# Designing a nanobody against a Bradyrhizobium cold-shock protein

Let's begin with a tryptophan. The cold-shock protein from Bradyrhizobium has just one in the sequence we are using, and it sits on a strand near two phenylalanines, with arginines in the surrounding loops.

Here is our target: MKTGRIISYNNDRGFGWLRNSDGGPDLFVHVSEFPRGYDPVIGQNVSFEIEFDDRRGKTKAVGVRLI

And here is the starting nanobody: DVQLVESGGGLVQAGGSLRVSCAASGRISSNQAIGWFRQAPGKEREFVAAINWGSGSTYYADSVKGRFTISRDSAKNTVYLQMNSLKPEDTAVYYCAAGTYWARWWLDDPDVWVYWGQGTQVTVSS

Predicted complex (target, then binder):
Amino acid sequence: MKTGRIISYNNDRGFGWLRNSDGGPDLFVHVSEFPRGYDPVIGQNVSFEIEFDDRRGKTKAVGVRLI
Amino acid sequence: DVQLVESGGGLVQAGGSLRVSCAASGRISSNQAIGWFRQAPGKEREFVAAINWGSGSTYYADSVKGRFTISRDSAKNTVYLQMNSLKPEDTAVYYCAAGTYWARWWLDDPDVWVYWGQGTQVTVSS
């Protein structure tokens, strides 16, 4: 389990970026990984898991929960 | 919202140079990525170069490194791509693009770029 915060979100394209509290690169997150009904808010503290996206060859955030 | 208009494309002989420009309208944030992609006929759009609007940090595709230089003029709200030592393989429509955030490890993926210009044709004759 990782923690961080939402630092960018594009509502029309349905994706954003998370700052990882442990350091390392900022992480892509798709809107489907947020809790149902949540409107992403810049600055929200979250927990998440890191997953490798085989199609893109890059890591991303999944399973986002508000904390 | 950012609107992007490219200019400066044209026909040039191999070994030659060309400068393309991307005029942006609207506010560009200090950690926003502005950059260039290109698309040759029958190929997918590929990353060329990016610049961090605020810091001026740059990133280049390996195929253009050492030949192309991206720069910005904040007073004119404009990004430039200076293309030197041009090859026929550089022939493409060149698109200016803007992302919402400088995501260093994702700059080569067109899916994270939100705003796009209409493109300017660059043709390099052999």

Every structure and binding effect you will hear about is computed, and none is measured. Numbering runs sequentially along each chain, with no antibody scheme. The binder residues we discuss all lie in the CDR3 loop, at positions 99 to 114, and lower numbers belong to the target. We compare each mutant with the best design so far, called the reference. At first that is the starting nanobody, which cannot be placed on the target with confidence.

1. The Tyr101→His mutant shows improved predicted binding. The binder now has a defined pose, with His101 against the target's Ile7 and Trp17 and hydrogen-bonded to Asp26. A polar ring seems suited to this mix of nonpolar and acidic neighbours, but without a starting pose we cannot say what tyrosine did differently. We keep the edit.

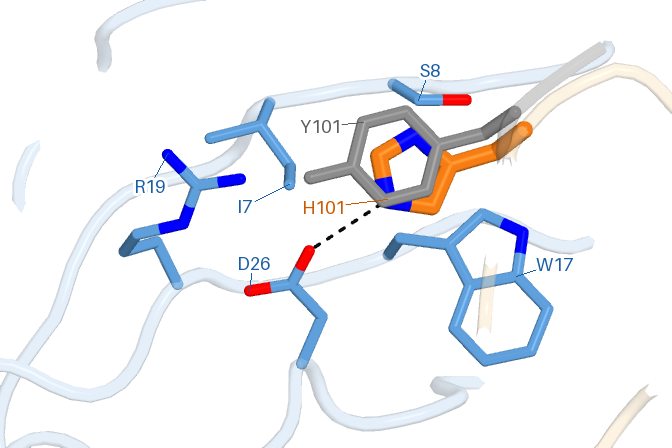
Tyr101→His, with the old side chain in gray, the new in orange, and target residues including Ile7, Trp17 and Asp26 in blue. Each close-up shows one of several predicted models, with close polar atoms joined by dashes; the discussion ignores those that don't recur across predictions.

2. Introducing Trp113→Gln is predicted to lower binding sharply. In the reference, Trp113 makes a backbone hydrogen bond to the target's Arg13, whereas the mutant has no reliable pose. Glutamine has the same backbone, so that contact does not explain the loss. Perhaps the large ring supports the loop's shape.

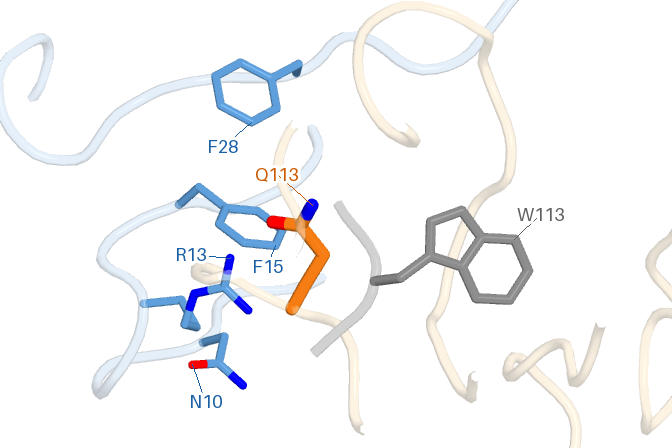
Trp113→Gln, laid onto the earlier pose, near target Asn10, Arg13, Phe15 and Phe28.

3. The flag on Gly99→Asp/Val114→Glu is a predicted affinity loss. Gly99 has no lasting target contact, while Val114 rests against the target's Arg13 and Phe15. After the edits, the pose becomes uncertain. A charge beside Phe15 may be costly, or the loop may need glycine's flexibility, and we cannot separate the two.

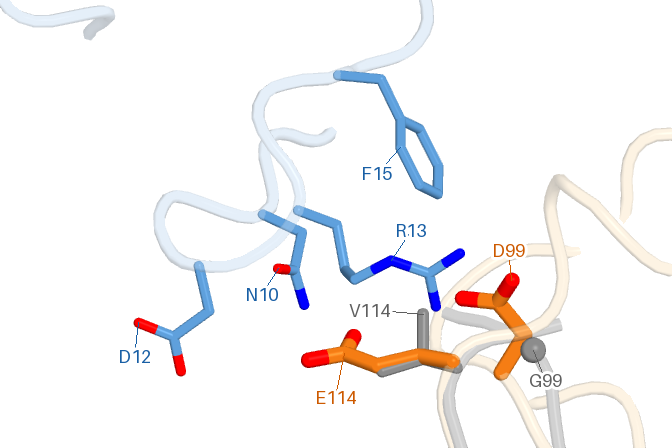
Gly99→Asp/Val114→Glu, laid onto the earlier pose, near target Asn10, Asp12, Arg13 and Phe15.

4. With Trp106→Met/Asp108→Asn, the binder is expected to grip the target far worse. Trp106 nestles among the target's Trp17, Phe28, Arg56 and Lys58, and Asp108 forms a salt bridge with that same lysine. The mutant gives up both a broad ring and a charge, and no longer docks convincingly. Either edit could be responsible.

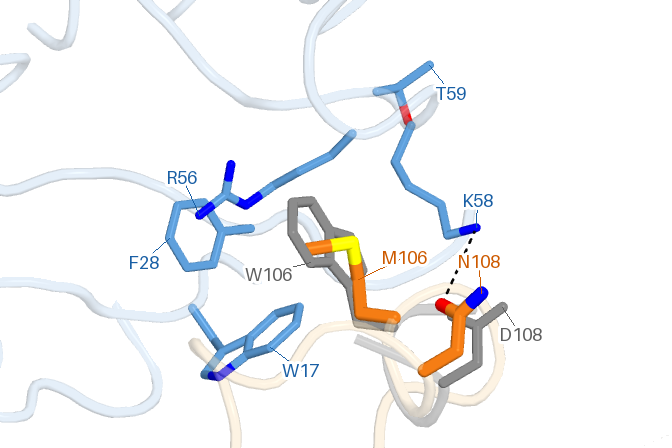
Trp106→Met/Asp108→Asn beside target Trp17, Phe28, Arg56 and Lys58.

5. The Trp106→Gln mutant shows greatly reduced predicted binding. This time position 106 changes alone, and that is enough to leave the pose unresolved. Tryptophan offers a wide, flat surface to the target's aromatic rings and to the long side chains of Arg56 and Lys58. A small polar amide probably cannot stand in for it.

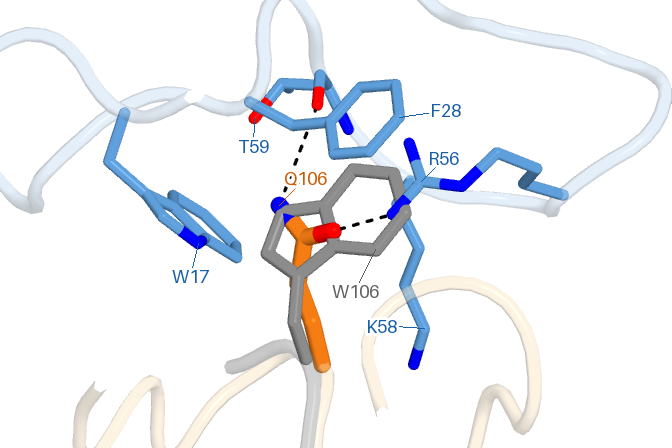
Trp106→Gln among target Trp17, Phe28, Arg56, Lys58 and Thr59.

6. Introducing Trp105→Asp is predicted to raise binding. The tryptophan leans on the target's Pro25 and makes a backbone hydrogen bond to Lys58, and aspartate retains only the hydrogen bond. So this ring appears dispensable. A negative charge may suit the basic neighbourhood, although no new salt bridge appears. This becomes the reference.

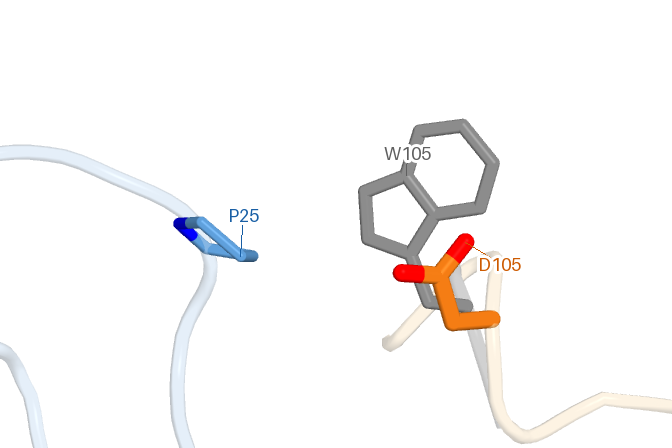
Trp105→Asp beside target Pro25.

7. For Asp109→Asn/Val112→Pro, the flag is a large predicted affinity loss. In the reference, Asp109 forms a salt bridge with the target's Arg56, and Val112 sits against Phe15, Trp17 and Phe28. The mutant cannot be placed reliably. Asparagine removes the charge and proline restricts the backbone, so either or both may do the damage.

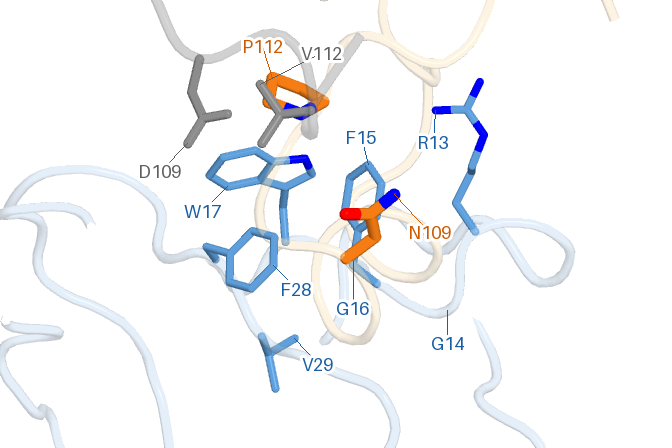
Asp109→Asn/Val112→Pro, laid onto the earlier pose, with target Arg13, Phe15, Trp17 and Phe28.

8. With Asp111→Tyr, the modelled binder grips the target better. It trades a salt bridge to the target's Arg56 for contact with Phe15 and Phe28 and a backbone hydrogen bond to Arg13. Elsewhere, binder Trp106 gains a hydrogen bond to the backbone of target Thr59. Covering the phenylalanines seems worth more than this particular charge pair, and we carry the tyrosine forward.

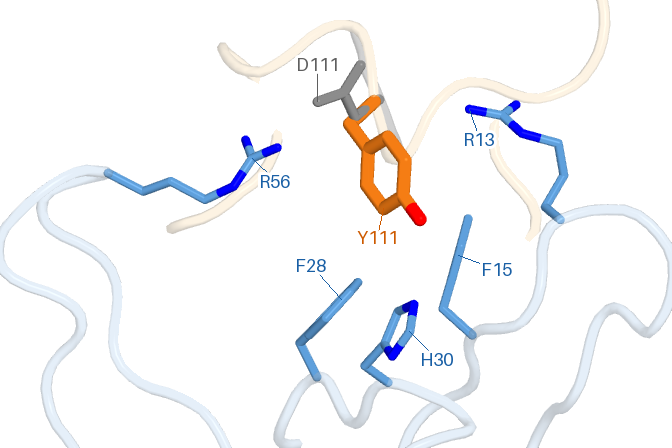
Asp111→Tyr with target Arg13, Phe15, Phe28, His30 and Arg56.

9. The Thr100→Tyr/Val114→Thr mutant shows reduced predicted binding. Thr100 only brushes the target's Ser8, Asn10, Phe15 and Trp17, and tyrosine finds no stable contact there. Thr114 merely grazes Asn10, giving up valine's hold on Arg13 and Phe15. The salt bridge from binder Asp109 to target Arg56 also disappears. Position 114 may prefer a nonpolar side chain, but the paired edit leaves that open.

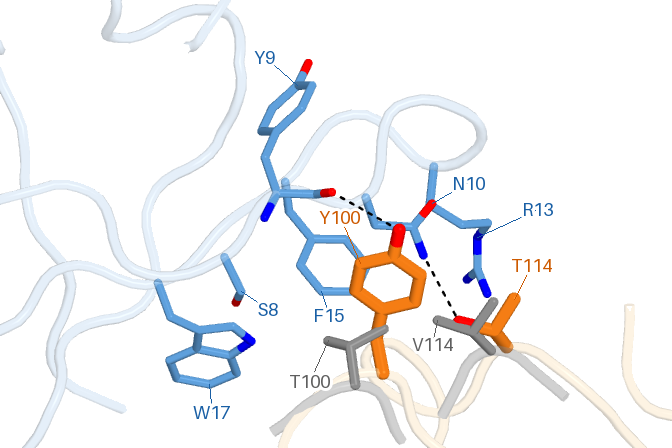
Thr100→Tyr/Val114→Thr near target Ser8, Asn10, Arg13, Phe15 and Trp17.

10. Introducing Trp106→Gln into the current reference is predicted to lower binding steeply. Now we get a pose, but a shifted one. Glutamine touches the target's Trp17 and Pro25 and hydrogen-bonds to the backbone of Asp26, leaving Phe28, Arg56, Lys58 and Thr59 behind. Binder Ala103 comes off Trp17, and Asp105 and Tyr111 lose their backbone hydrogen bonds. New contacts from Asp105 and Asp109 apparently do not compensate.

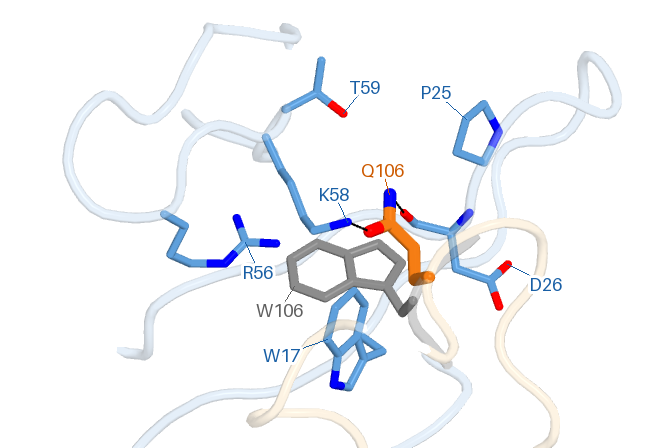
Trp106→Gln, with the old binder laid onto the new pose, near target Trp17, Pro25, Asp26 and Lys58.

11. The flag on His101→Tyr is little predicted change in affinity. Tyrosine keeps histidine's contacts with the target's Ile7, Trp17 and Asp26, and adds a contact with Ser8 and a hydrogen bond to Arg19. Notice that the extra contacts bring no clear benefit, and that our first edit's advantage seems to depend on the rest of the loop. The reference keeps histidine.

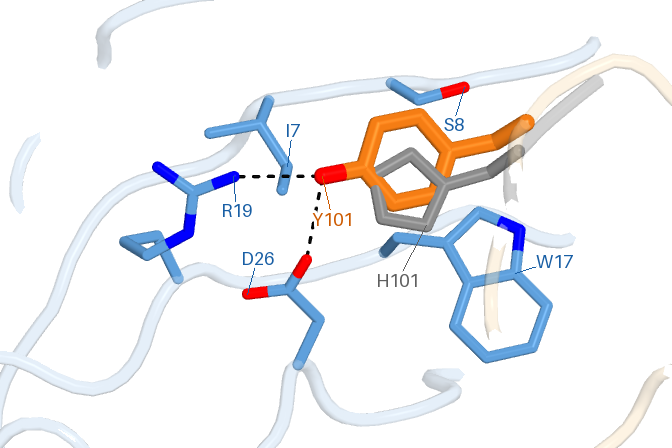
His101→Tyr with target Ile7, Ser8, Trp17, Arg19 and Asp26.

12. With Thr100→Asn/Val112→Ile, the binder is expected to grip better. Asn100 lightly touches the target's Ser8 and Asn10, dropping threonine's faint contacts with the aromatic rings. Ile112 meets Phe15, Trp17 and Phe28, just as valine does. Its extra carbon may fill that space more snugly, though neither edit is tested alone. Both enter the reference.

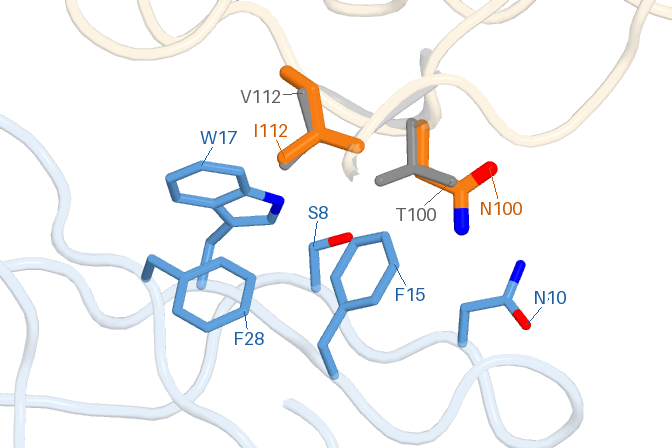
Thr100→Asn/Val112→Ile beside target Ser8, Asn10, Phe15, Trp17 and Phe28.

13. The Trp106→Tyr mutant shows much weaker predicted binding. Tyrosine still contacts the target's Trp17, Phe28 and Lys58, keeps the hydrogen bond to the Thr59 backbone, and adds further bonding to that residue. It does lose Arg56. The contacts hardly account for so large a drop, which suggests that the size and shape of tryptophan's double ring matter.

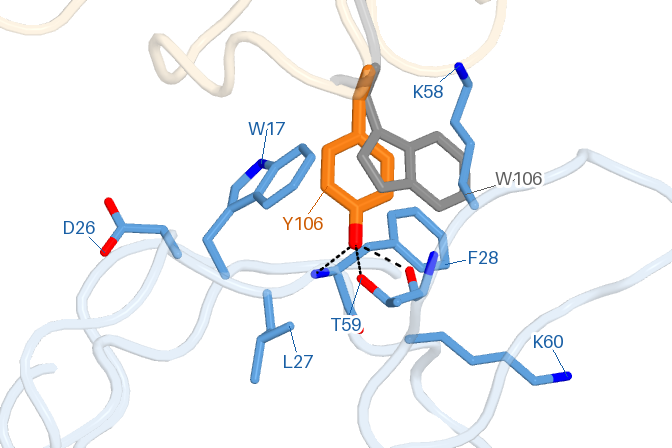
Trp106→Tyr among target residues including Trp17, Phe28, Lys58 and Thr59.

14. Introducing Trp106→Pro is predicted to lower binding severely. The ring that spans the target's Trp17, Phe28, Arg56 and Lys58 is gone, and no dependable pose remains. Proline offers much less surface, cannot donate a hydrogen bond to Thr59, and may also distort the loop. Tryptophan stays.

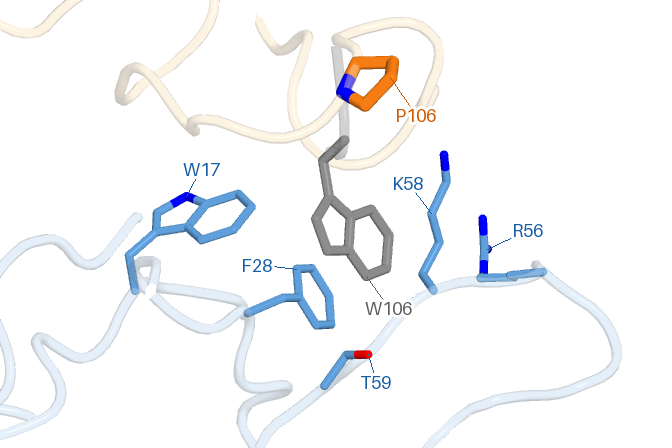
Trp106→Pro, laid onto the earlier pose, with target Trp17, Phe28, Arg56, Lys58 and Thr59.

15. On Asn100→Asp/Arg104→Glu, the flag is a predicted affinity gain. Position 100 goes from a glancing touch to a hydrogen bond with the target's Asn10. Position 104 has no persistent contact before or after. The new bond may help, and so may a more negative loop facing a site rich in basic residues. We carry both edits forward without dividing the credit.

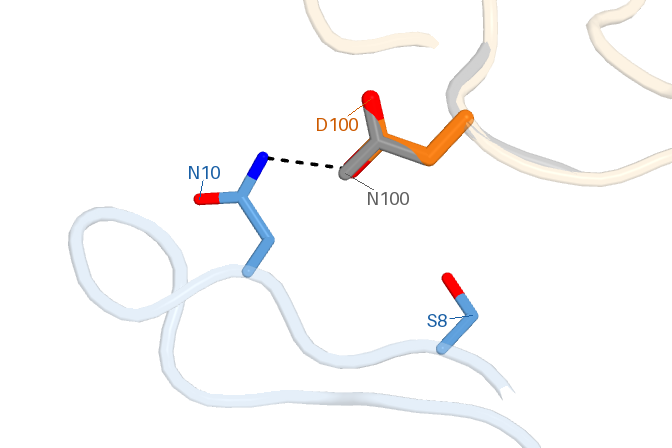
Asn100→Asp beside target Ser8 and Asn10.

16. With Asp100→Gly, the modelled binder grips the target worse. The hydrogen bond to the target's Asn10 goes, and binder Val114 also loses contact with target Arg13. This single edit supports a role for the aspartate, although glycine's added flexibility could contribute to the loss.

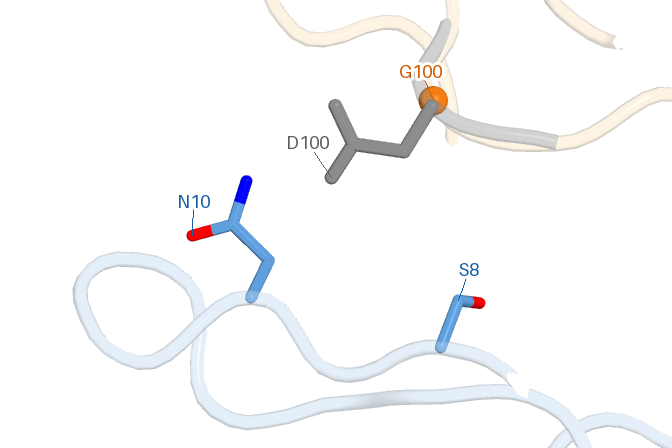
Asp100→Gly near target Ser8 and Asn10.

17. The Tyr111→Asn mutant shows reduced predicted binding. Asparagine preserves the backbone hydrogen bond to the target's Arg13, but loses the ring's contacts with Phe15, Phe28 and Arg56. Because the backbone bond survives, we can reasonably infer that tyrosine's side chain makes its own contribution.

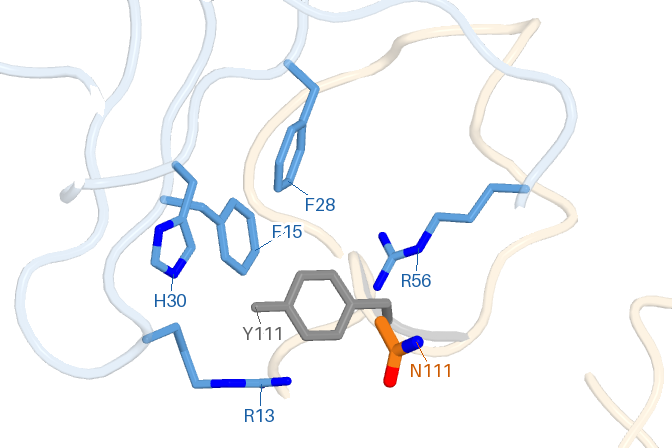
Tyr111→Asn with target Arg13, Phe15, Phe28, His30 and Arg56.

18. Introducing Ile112→Phe is predicted to lower binding by a wide margin. Isoleucine fits against the target's Phe15, Trp17 and Phe28, whereas phenylalanine only skims the first two. Binder Trp106 also loses its hydrogen bond to the target's Thr59 backbone. A rigid ring is probably too bulky here, even among aromatic neighbours.

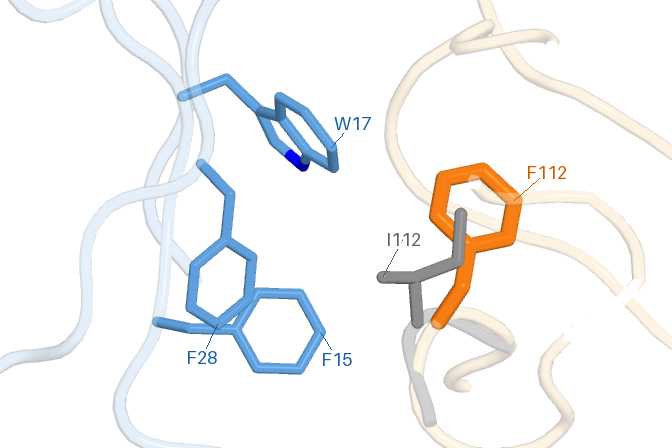
Ile112→Phe beside target Phe15, Trp17 and Phe28.

19. The flag on Asp100→Asn/Trp113→Tyr is a predicted affinity loss. Position 100 exchanges its hydrogen bond to the target's Asn10 for faint contact with Ser8 and Asn10, while Tyr113 keeps the backbone bond to Arg13. The lost bond and charge offer one explanation, but the smaller ring at 113 may matter too. Neither edit is kept.

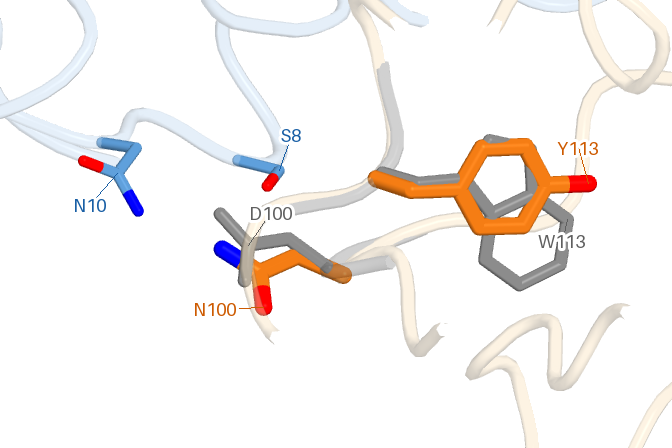
Asp100→Asn/Trp113→Tyr with target Ser8 and Asn10.

The best design overall is therefore mutant 15. Relative to the start, it carries Thr100→Asp/Tyr101→His/Arg104→Glu/Trp105→Asp/Asp111→Tyr/Val112→Ile. It is predicted to bind far better, and its interface is modelled with confidence.

Here is its sequence: DVQLVESGGGLVQAGGSLRVSCAASGRISSNQAIGWFRQAPGKEREFVAAINWGSGSTYYADSVKGRFTISRDSAKNTVYLQMNSLKPEDTAVYYCAAGDHWAEDWLDDPYIWVYWGQGTQVTVSS

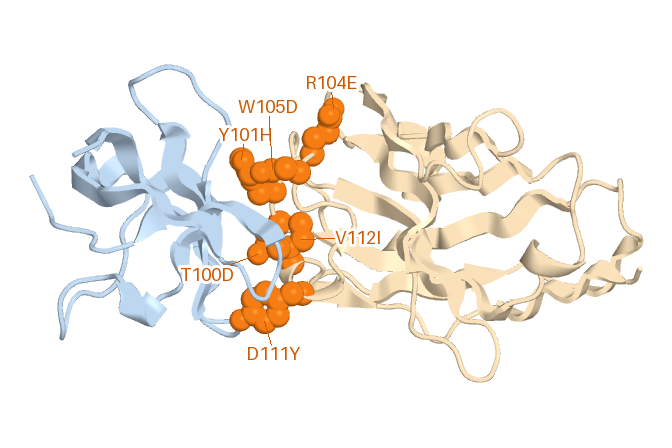
The whole final complex, with the target in pale blue, the binder in pale orange, and side chains that differ from the start as orange spheres.

So what does this target want from a binder? The predictions favor a loop that covers its Phe15, Trp17 and Phe28 with well-matched shapes: tryptophan at binder position 106, tyrosine at 111, and a branched aliphatic residue such as isoleucine at 112. Ala103 adds contact with the target's Trp17, as does position 101, where histidine and tyrosine do about equally well in the later loop and both hydrogen-bond to Asp26.

Around that core, the predictions favor acidic side chains. Binder Asp108 and Asp109 pair with the target's Lys58 and Arg56, though neither is edited alone, and Asp100 hydrogen-bonds to Asn10. Aspartate is also preferred to tryptophan at 105. Beside the target's Arg13, the favored residues remain Trp113 and Val114.

Above all, the predictions advise against replacing Trp106, even with tyrosine. They also disfavor phenylalanine at 112, glutamine at 113, glycine at 100, and a small polar residue at 111, even one that makes a salt bridge.